# Mutations in an antibody Fv against a Planctomycetales core-binding domain protein

A binder for this site has to cover hydrophobic side chains while accommodating the acidic and basic ones between them. The largely helical surface belongs to a core-binding (CB) domain-containing protein from Planctomycetales.

Target sequence: MQAAIDGFLRYLRIERNASPLTLKSYGEDLSMLVEHFRSSEGRLPAPSAVSIGQLRAYVASLHERGYARSTVARRLASLRSFFEYCRREHLG

Starting Fv: VH: QVQLQQSGPDVVRPGVSVKISCKGSGYTFTNFYMHWVKQSHAKSLEWIGVIVPRNGITKYNQKFKGKAAITVDKSSSTAYLELARLTSEDSAIYYCASPYPSSPTYYWGQGTSVTVSS VL: DIVLTQSPATLSVTPGDSVSLSCRASQTVLLSLHWYQQKSHESPRLLIKYANKLESGIPSRFSGSGSGTDFTLSINSVETEDFGMYFCQQTFGGLGTFGAGTKLELK

In silico complex, binder last:
């Protein structure tokens, strides 16, 4: 998981010329996903091992903690972008 | 076994240019970025820039724009760093570095010493 | 950009001492913090990856700890071959950055 995140942010910065603000936002969103897996499961799964159910549980946890809808929507968009990158790059 | 083999040391006069080579082997050269890093006399490592060998996209540290040019020759799996109009401040060890295929860490070349001597 | 601050700048020790080197990041890098050793006129050598994972072939007297912003490299019973520079590198922020290094030298 961590190697895939590093690769994604590097790709955004170098090949997509993403702004520093965009990189910071994606980094923060993915950091929260990492903390969720560490606290709930004690380990980071490979990107290919993350189920739809696990992602839905993560989103539910954000609602339970009272995050604003715009924050939840942004994090969901970041997750979609990250996992699409992982599929395209065959990161398991 | 990934290897990054750099060209040998150069001693040059001020005002000329130098071109350093870095040949990659043991991996698919076009699948990984190639970075260049400057280290002057056991000081901090300064990132110069990066090239995407597949398509030639480059990105430079602003400090090195107009000083450094990064190119690749895909057919020989070789990256190049050209340094223009050398001054004594350009005297350093220059490293190429590439991401490890199964790790986010970098393989490093052995370094190329450039000495600008009047 | 993520700034890494290493301390101390120089650490003078006698072989057999145990030491700790610090690296602090200006923002979280999760576990994407790596430690390198560099001896005179050599390229950096990876010691520890992902904060606490020992690279193959590295002696067990080296260990790493920390996460987020605060990281430590520990050397249990320094040997004479351990003198040199130690750099931390983060790989989280899109482009890897390095600390300024800690010089480990004979007292």

All structures and binding changes are computed, not measured. Numbering is sequential along each chain; binder residues are marked VH or VL, and unmarked residues belong to the target. The starting Fv is the first lead.

1. Versus the current lead, VH I57W + VL Y50F + VL G94D is predicted to bind far worse. In the lead, VL Tyr50 rests against Gln2 and Ala3, VH Ile57 grazes Ile14, and VL Gly94 lies near Arg10. The variant adds bulk and charge and removes a hydroxyl, but yields no reliable pose to show which matters.

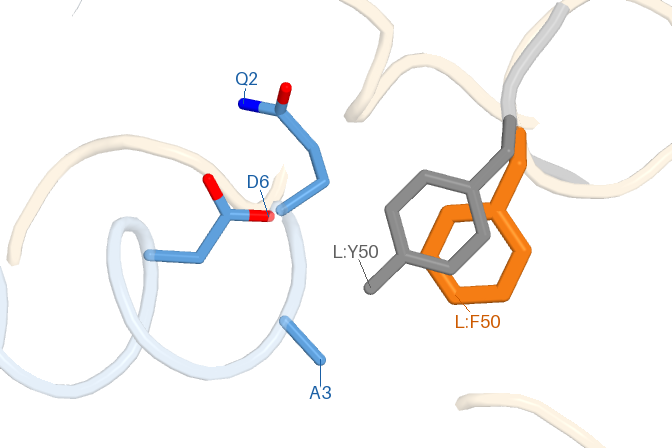
VL Y50F overlaid on the lead's pose, with the old side chain gray, the new one orange, and target Gln2, Ala3 and Asp6 blue. Dashes in these pictures mark polar contacts in a single prediction; the discussion ignores those that don't recur across predictions.

2. With VL L31F + VL S32H + VL Y50V applied, predicted binding is reduced. VL His32 keeps serine's hydrogen bond to Asp6 but loses the one to Gln2, VL Val50 no longer reaches Ala3, and VL Phe31 finds no steady partner. These losses apparently outweigh new VH contacts.

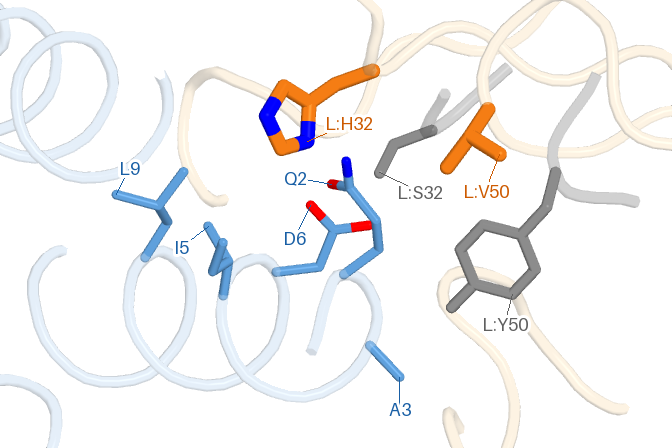
VL S32H and VL Y50V beside target Gln2, Ala3 and Asp6.

3. In the VH P99T + VL F92Y variant, the modelled interaction is weakened. VL Phe92 in CDR-L3 covers Ile5, Leu9 and Gly27, whereas tyrosine only brushes Gly27, perhaps because its hydroxyl suits this nonpolar patch poorly. VH Thr99 loses proline's marginal contact with Arg10.

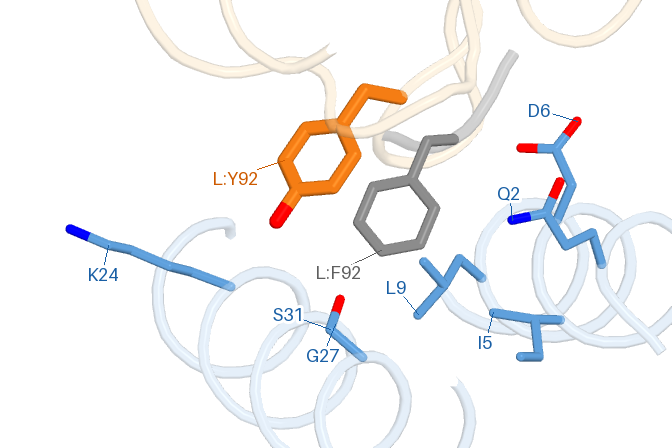
VL F92Y beside target Ile5, Leu9 and Gly27.

4. For VL T28D + VL L30Q + VL L95Q, the predicted effect on binding is unfavorable. In the lead, VL Thr28 skims Ser31, VL Leu30 meets Gln2, Ser31 and Val34, and VL Leu95 meets Arg13 and Ile14. Polar replacements may forfeit this packing, although the variant's pose is uncertain.

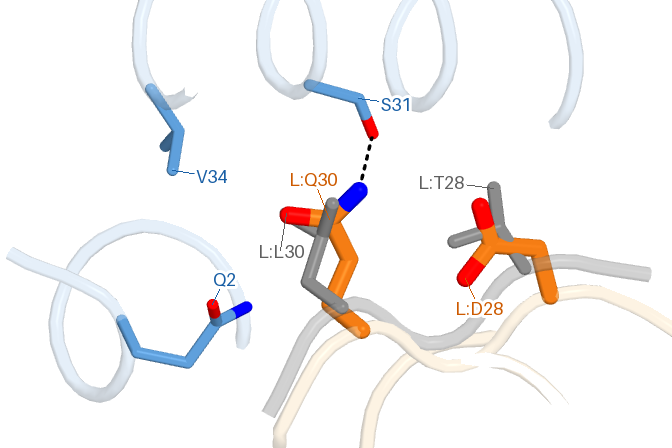
VL L30Q and VL T28D beside target Gln2, Ser31 and Val34.

5. Versus the current lead, VH P104V + VL L31F + VL S32F is predicted to bind better, and all three mutations are carried forward. In CDR-L1, VL Phe32 trades serine's hydrogen bonds for packing against Ile5, Asp6 and Leu9, while VL Phe31 settles onto Gln2 and Ser31. VH Val104, like the proline, makes only light contact. Covering nonpolar helix surface plausibly outweighs the lost polar bonds, including those to Arg13. VL L31F also appears in variant 2, so it does not guarantee a gain.

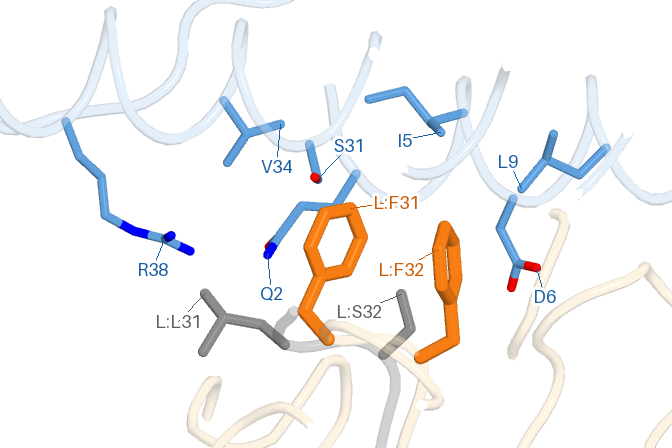
VL S32F and VL L31F beside target Gln2, Ile5, Asp6, Leu9 and Ser31.

6. With VH V50S + VL L30V + VL F31L + VL Y50A applied, predicted binding is greatly reduced. Each mutation shrinks a contacting side chain: VH Val50 on Ile14, VL Leu30 on Gly27 and Glu28, VL Phe31 on Gln2 and Ser31, and VL Tyr50 on Gln2, Ala3 and Asp6. Lost packing is a likely cause, though no dependable pose emerges.

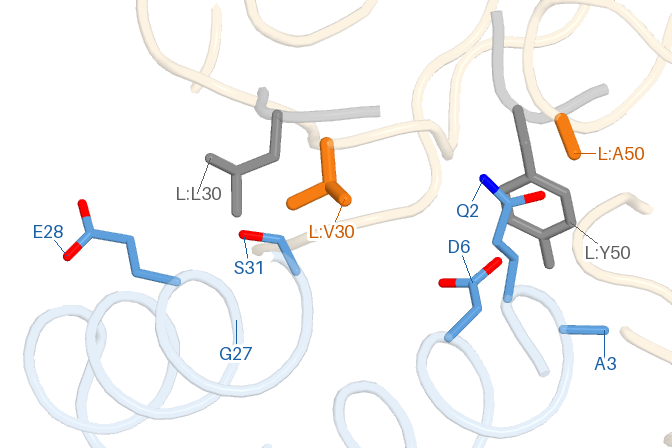
VL Y50A and VL L30V overlaid on the lead's pose, beside target Gln2, Ala3, Asp6, Gly27 and Glu28.

7. In the VH Y33W + VL G93S variant, the modelled interaction is much weaker. VH Tyr33 in CDR-H1 lies against Arg10, Ile14 and Glu15 and hydrogen-bonds to Glu15, while VL Gly93 sits near Leu9 and Arg13. Either larger replacement might crowd the interface, but the variant cannot be placed with confidence.

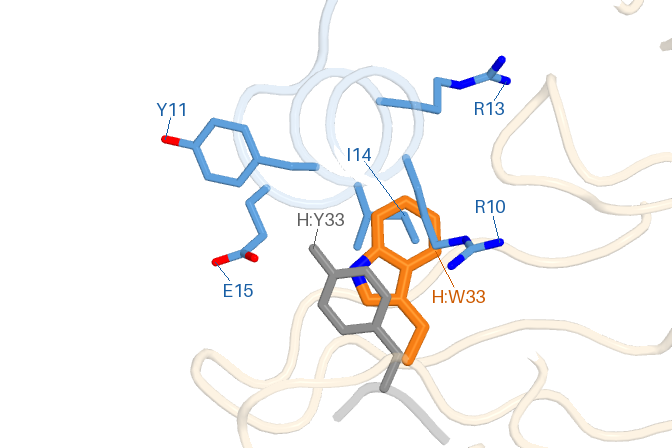
VH Y33W overlaid on the lead's pose, beside target Arg10, Ile14 and Glu15.

8. For VH P99E + VH S103Q + VL N52E + VL G94D, the predicted effect is about neutral, and the current lead stays. VH Glu99 forms a new salt bridge with Arg10, as does VL Glu52 with Arg38. However, VH Gln103 loses serine's hydrogen bonds to Ala3, Gly7 and Arg10, and VL Asp94 has no stable partner. Gains and losses may cancel.

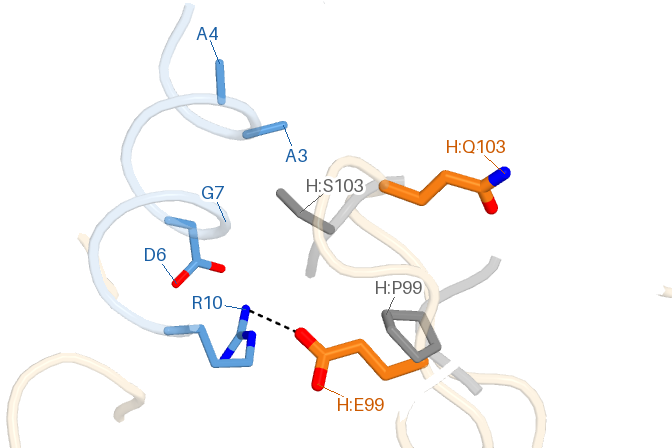
VH S103Q and VH P99E beside target Ala3, Gly7 and Arg10.

9. Versus the current lead, VH S103W + VL F31I + VL F32V is expected to bind far worse. It removes both CDR-L1 rings from the surface around Gln2, Ile5 and Leu9, and puts tryptophan where VH Ser103 approaches the target backbone. Without a trustworthy pose, lost packing and crowding remain conjectures.

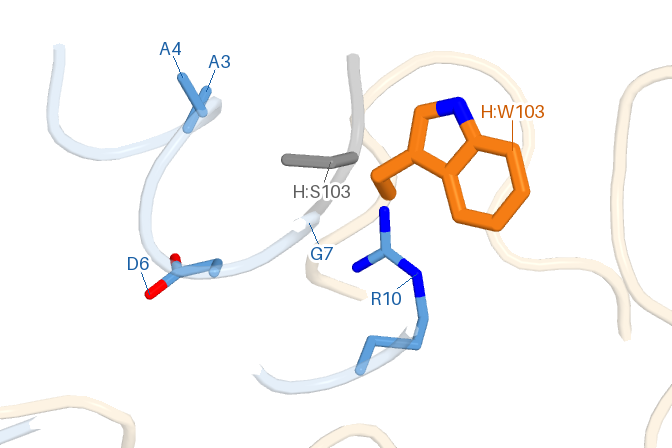
VH S103W beside target Ala3, Gly7 and Arg10.

10. With VH P99D + VH S102L applied, predicted binding is enhanced, and this variant becomes the current lead. In CDR-H3, VH Asp99 turns proline's glancing contact with Arg10 into a salt bridge, and VH Leu102 just reaches Ala3. Elsewhere, VH Arg54 pairs with Glu15. Charge pairing probably helps, and here, unlike in variant 8, VH Ser103 is retained.

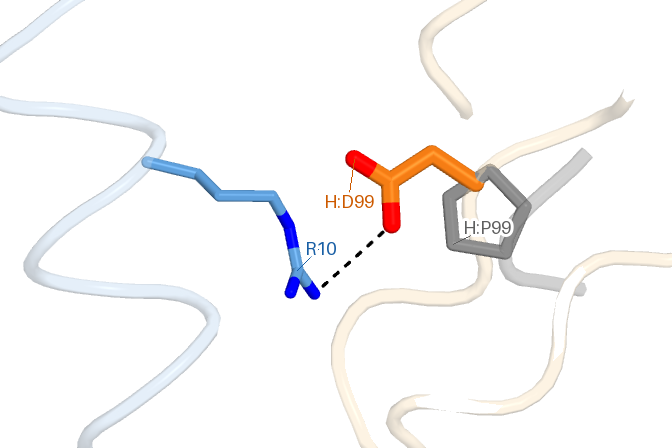
VH P99D beside target Arg10.

11. In the VH Y33E + VL F32L + VL F92Y + VL L95I variant, the computed interaction is weakened. VH Glu33 pairs with Arg10 but gives up tyrosine's contacts with Ile14 and Glu15. VL Leu32 loses Ile5 and Leu9, and VL Ile95 loses Ile14. The salt bridge and a new hydrogen bond from VL Tyr92 to the Leu23 backbone seem not to repay this lost packing.

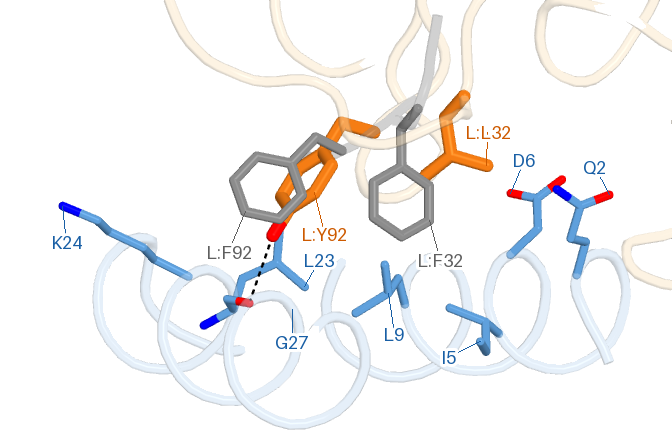
VL F92Y and VL F32L beside target Ile5, Asp6, Leu9 and Leu23.

12. For VH K59G + VH S103Y + VL Y50R + VL K53F, the prediction is strongly unfavorable. VH Gly59 loses lysine's contact with Ile14 and hydrogen bond to Asn17, and VH Tyr103 makes no lasting contact. VL Arg50, despite its complementary charge, loses tyrosine's hold on Asp6. Closer packing of VL Phe53 against Gln2 apparently cannot compensate.

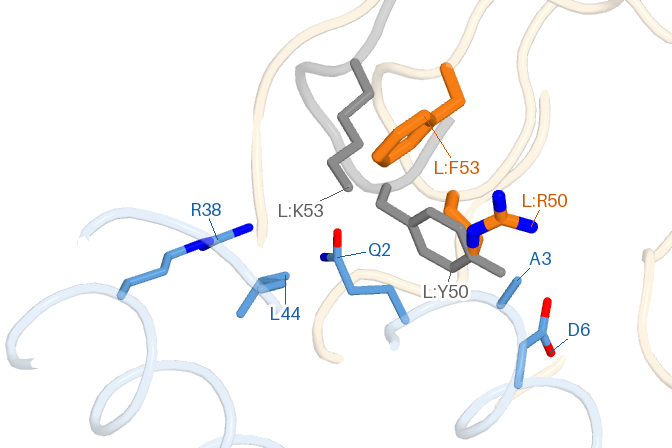
VL Y50R and VL K53F beside target Gln2, Ala3 and Asp6.

13. Versus the current lead, VH Y33F + VH P101G + VL F31L + VL G94N is predicted to bind worse. VH Phe33 keeps the ring packing but lacks the hydroxyl that bonds to Glu15. VL Leu31 only grazes Gln2, where phenylalanine also covers Ser31 and Val34. Either loss could contribute, while the other two positions remain marginal contacts.

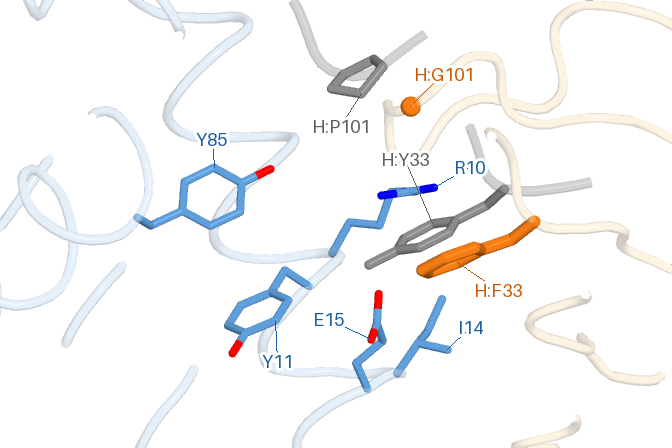
VH Y33F and VH P101G beside target Arg10, Ile14, Glu15 and Tyr85.

14. With VH N31K + VH F32N + VH S103G + VH T105L applied, predicted binding is enhanced, and all four mutations are kept. Of these, only VH Gly103 steadily contacts the target, through a backbone hydrogen bond to Arg10 where the lead's serine touches only lightly. VH His35 also gains packing against Arg10, VH Ile57 against Ile14, and VH Leu102 against Ala3. Glycine may let CDR-H3 settle closer, though the other mutations could act indirectly.

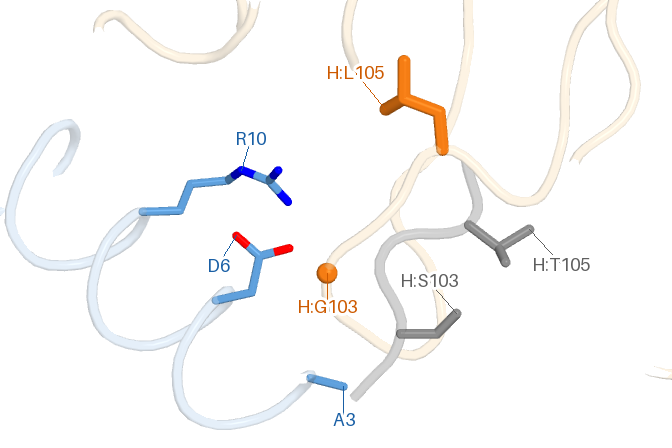
VH S103G and VH T105L beside target Ala3, Asp6 and Arg10.

15. In the VH K59L + VH L102Y + VL T91S + VL F92I variant, the modelled interaction is greatly weakened. VH Leu102 fits against Ala3, Ala4, Gly7 and Leu91, whereas tyrosine only skims the target. VL Ile92 loses phenylalanine's contacts with Leu9, Arg13 and Lys24. VH Leu59 and VL Ser91 lose hydrogen bonds to Asn17 and Asp6, respectively, so the cost is probably shared.

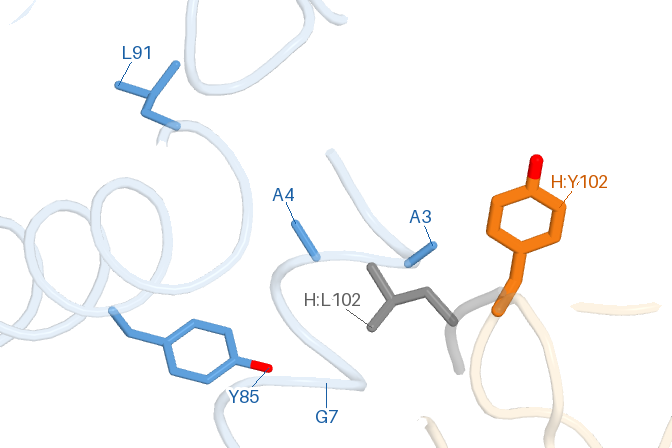
VH L102Y beside target Ala3, Ala4, Gly7 and Leu91.

The best design is variant 14, which also carries the mutations of variants 5 and 10. Its interface is confidently modelled, and it is predicted to bind far better than the starting Fv.

Final Fv: VH: QVQLQQSGPDVVRPGVSVKISCKGSGYTFTKNYMHWVKQSHAKSLEWIGVIVPRNGITKYNQKFKGKAAITVDKSSSTAYLELARLTSEDSAIYYCASDYPLGVLYYWGQGTSVTVSS VL: DIVLTQSPATLSVTPGDSVSLSCRASQTVLFFLHWYQQKSHESPRLLIKYANKLESGIPSRFSGSGSGTDFTLSINSVETEDFGMYFCQQTFGGLGTFGAGTKLELK

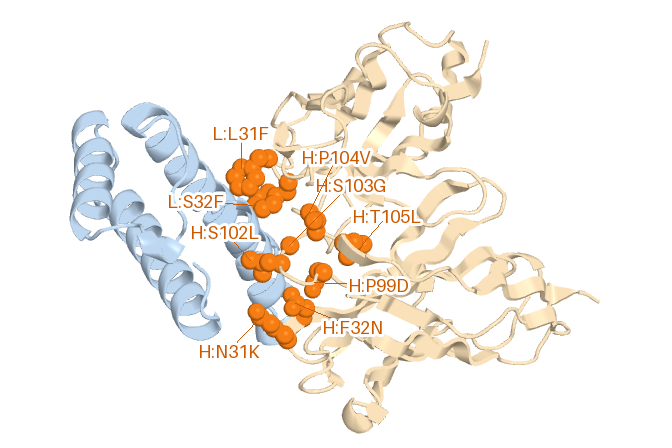
The final complex, with the target pale blue, the binder pale orange and side chains that differ from the start as orange spheres.

Because every variant combines mutations, the preferences of single positions are inferred. In VL, the predictions favor aromatic cover: VL Phe31 on Gln2, Ser31 and Val34, VL Phe32 and VL Phe92 around Leu9, and VL Tyr50, which joins VL Thr91 in hydrogen-bonding to Asp6. VL Leu30 and VL Leu95 extend the nonpolar packing.

In VH, they favor VH Tyr33 against Ile14 and Glu15, VH Val50 on Ile14, VH Lys59 reaching Asn17, and an acidic VH Asp99 opposite Arg10, with aliphatic VH Leu102 and small VH Gly103 close to the helix. They disfavor large aromatics at VH position 103, and smaller or more polar replacements for the main packing residues, even when these bring a new salt bridge or hydrogen bond.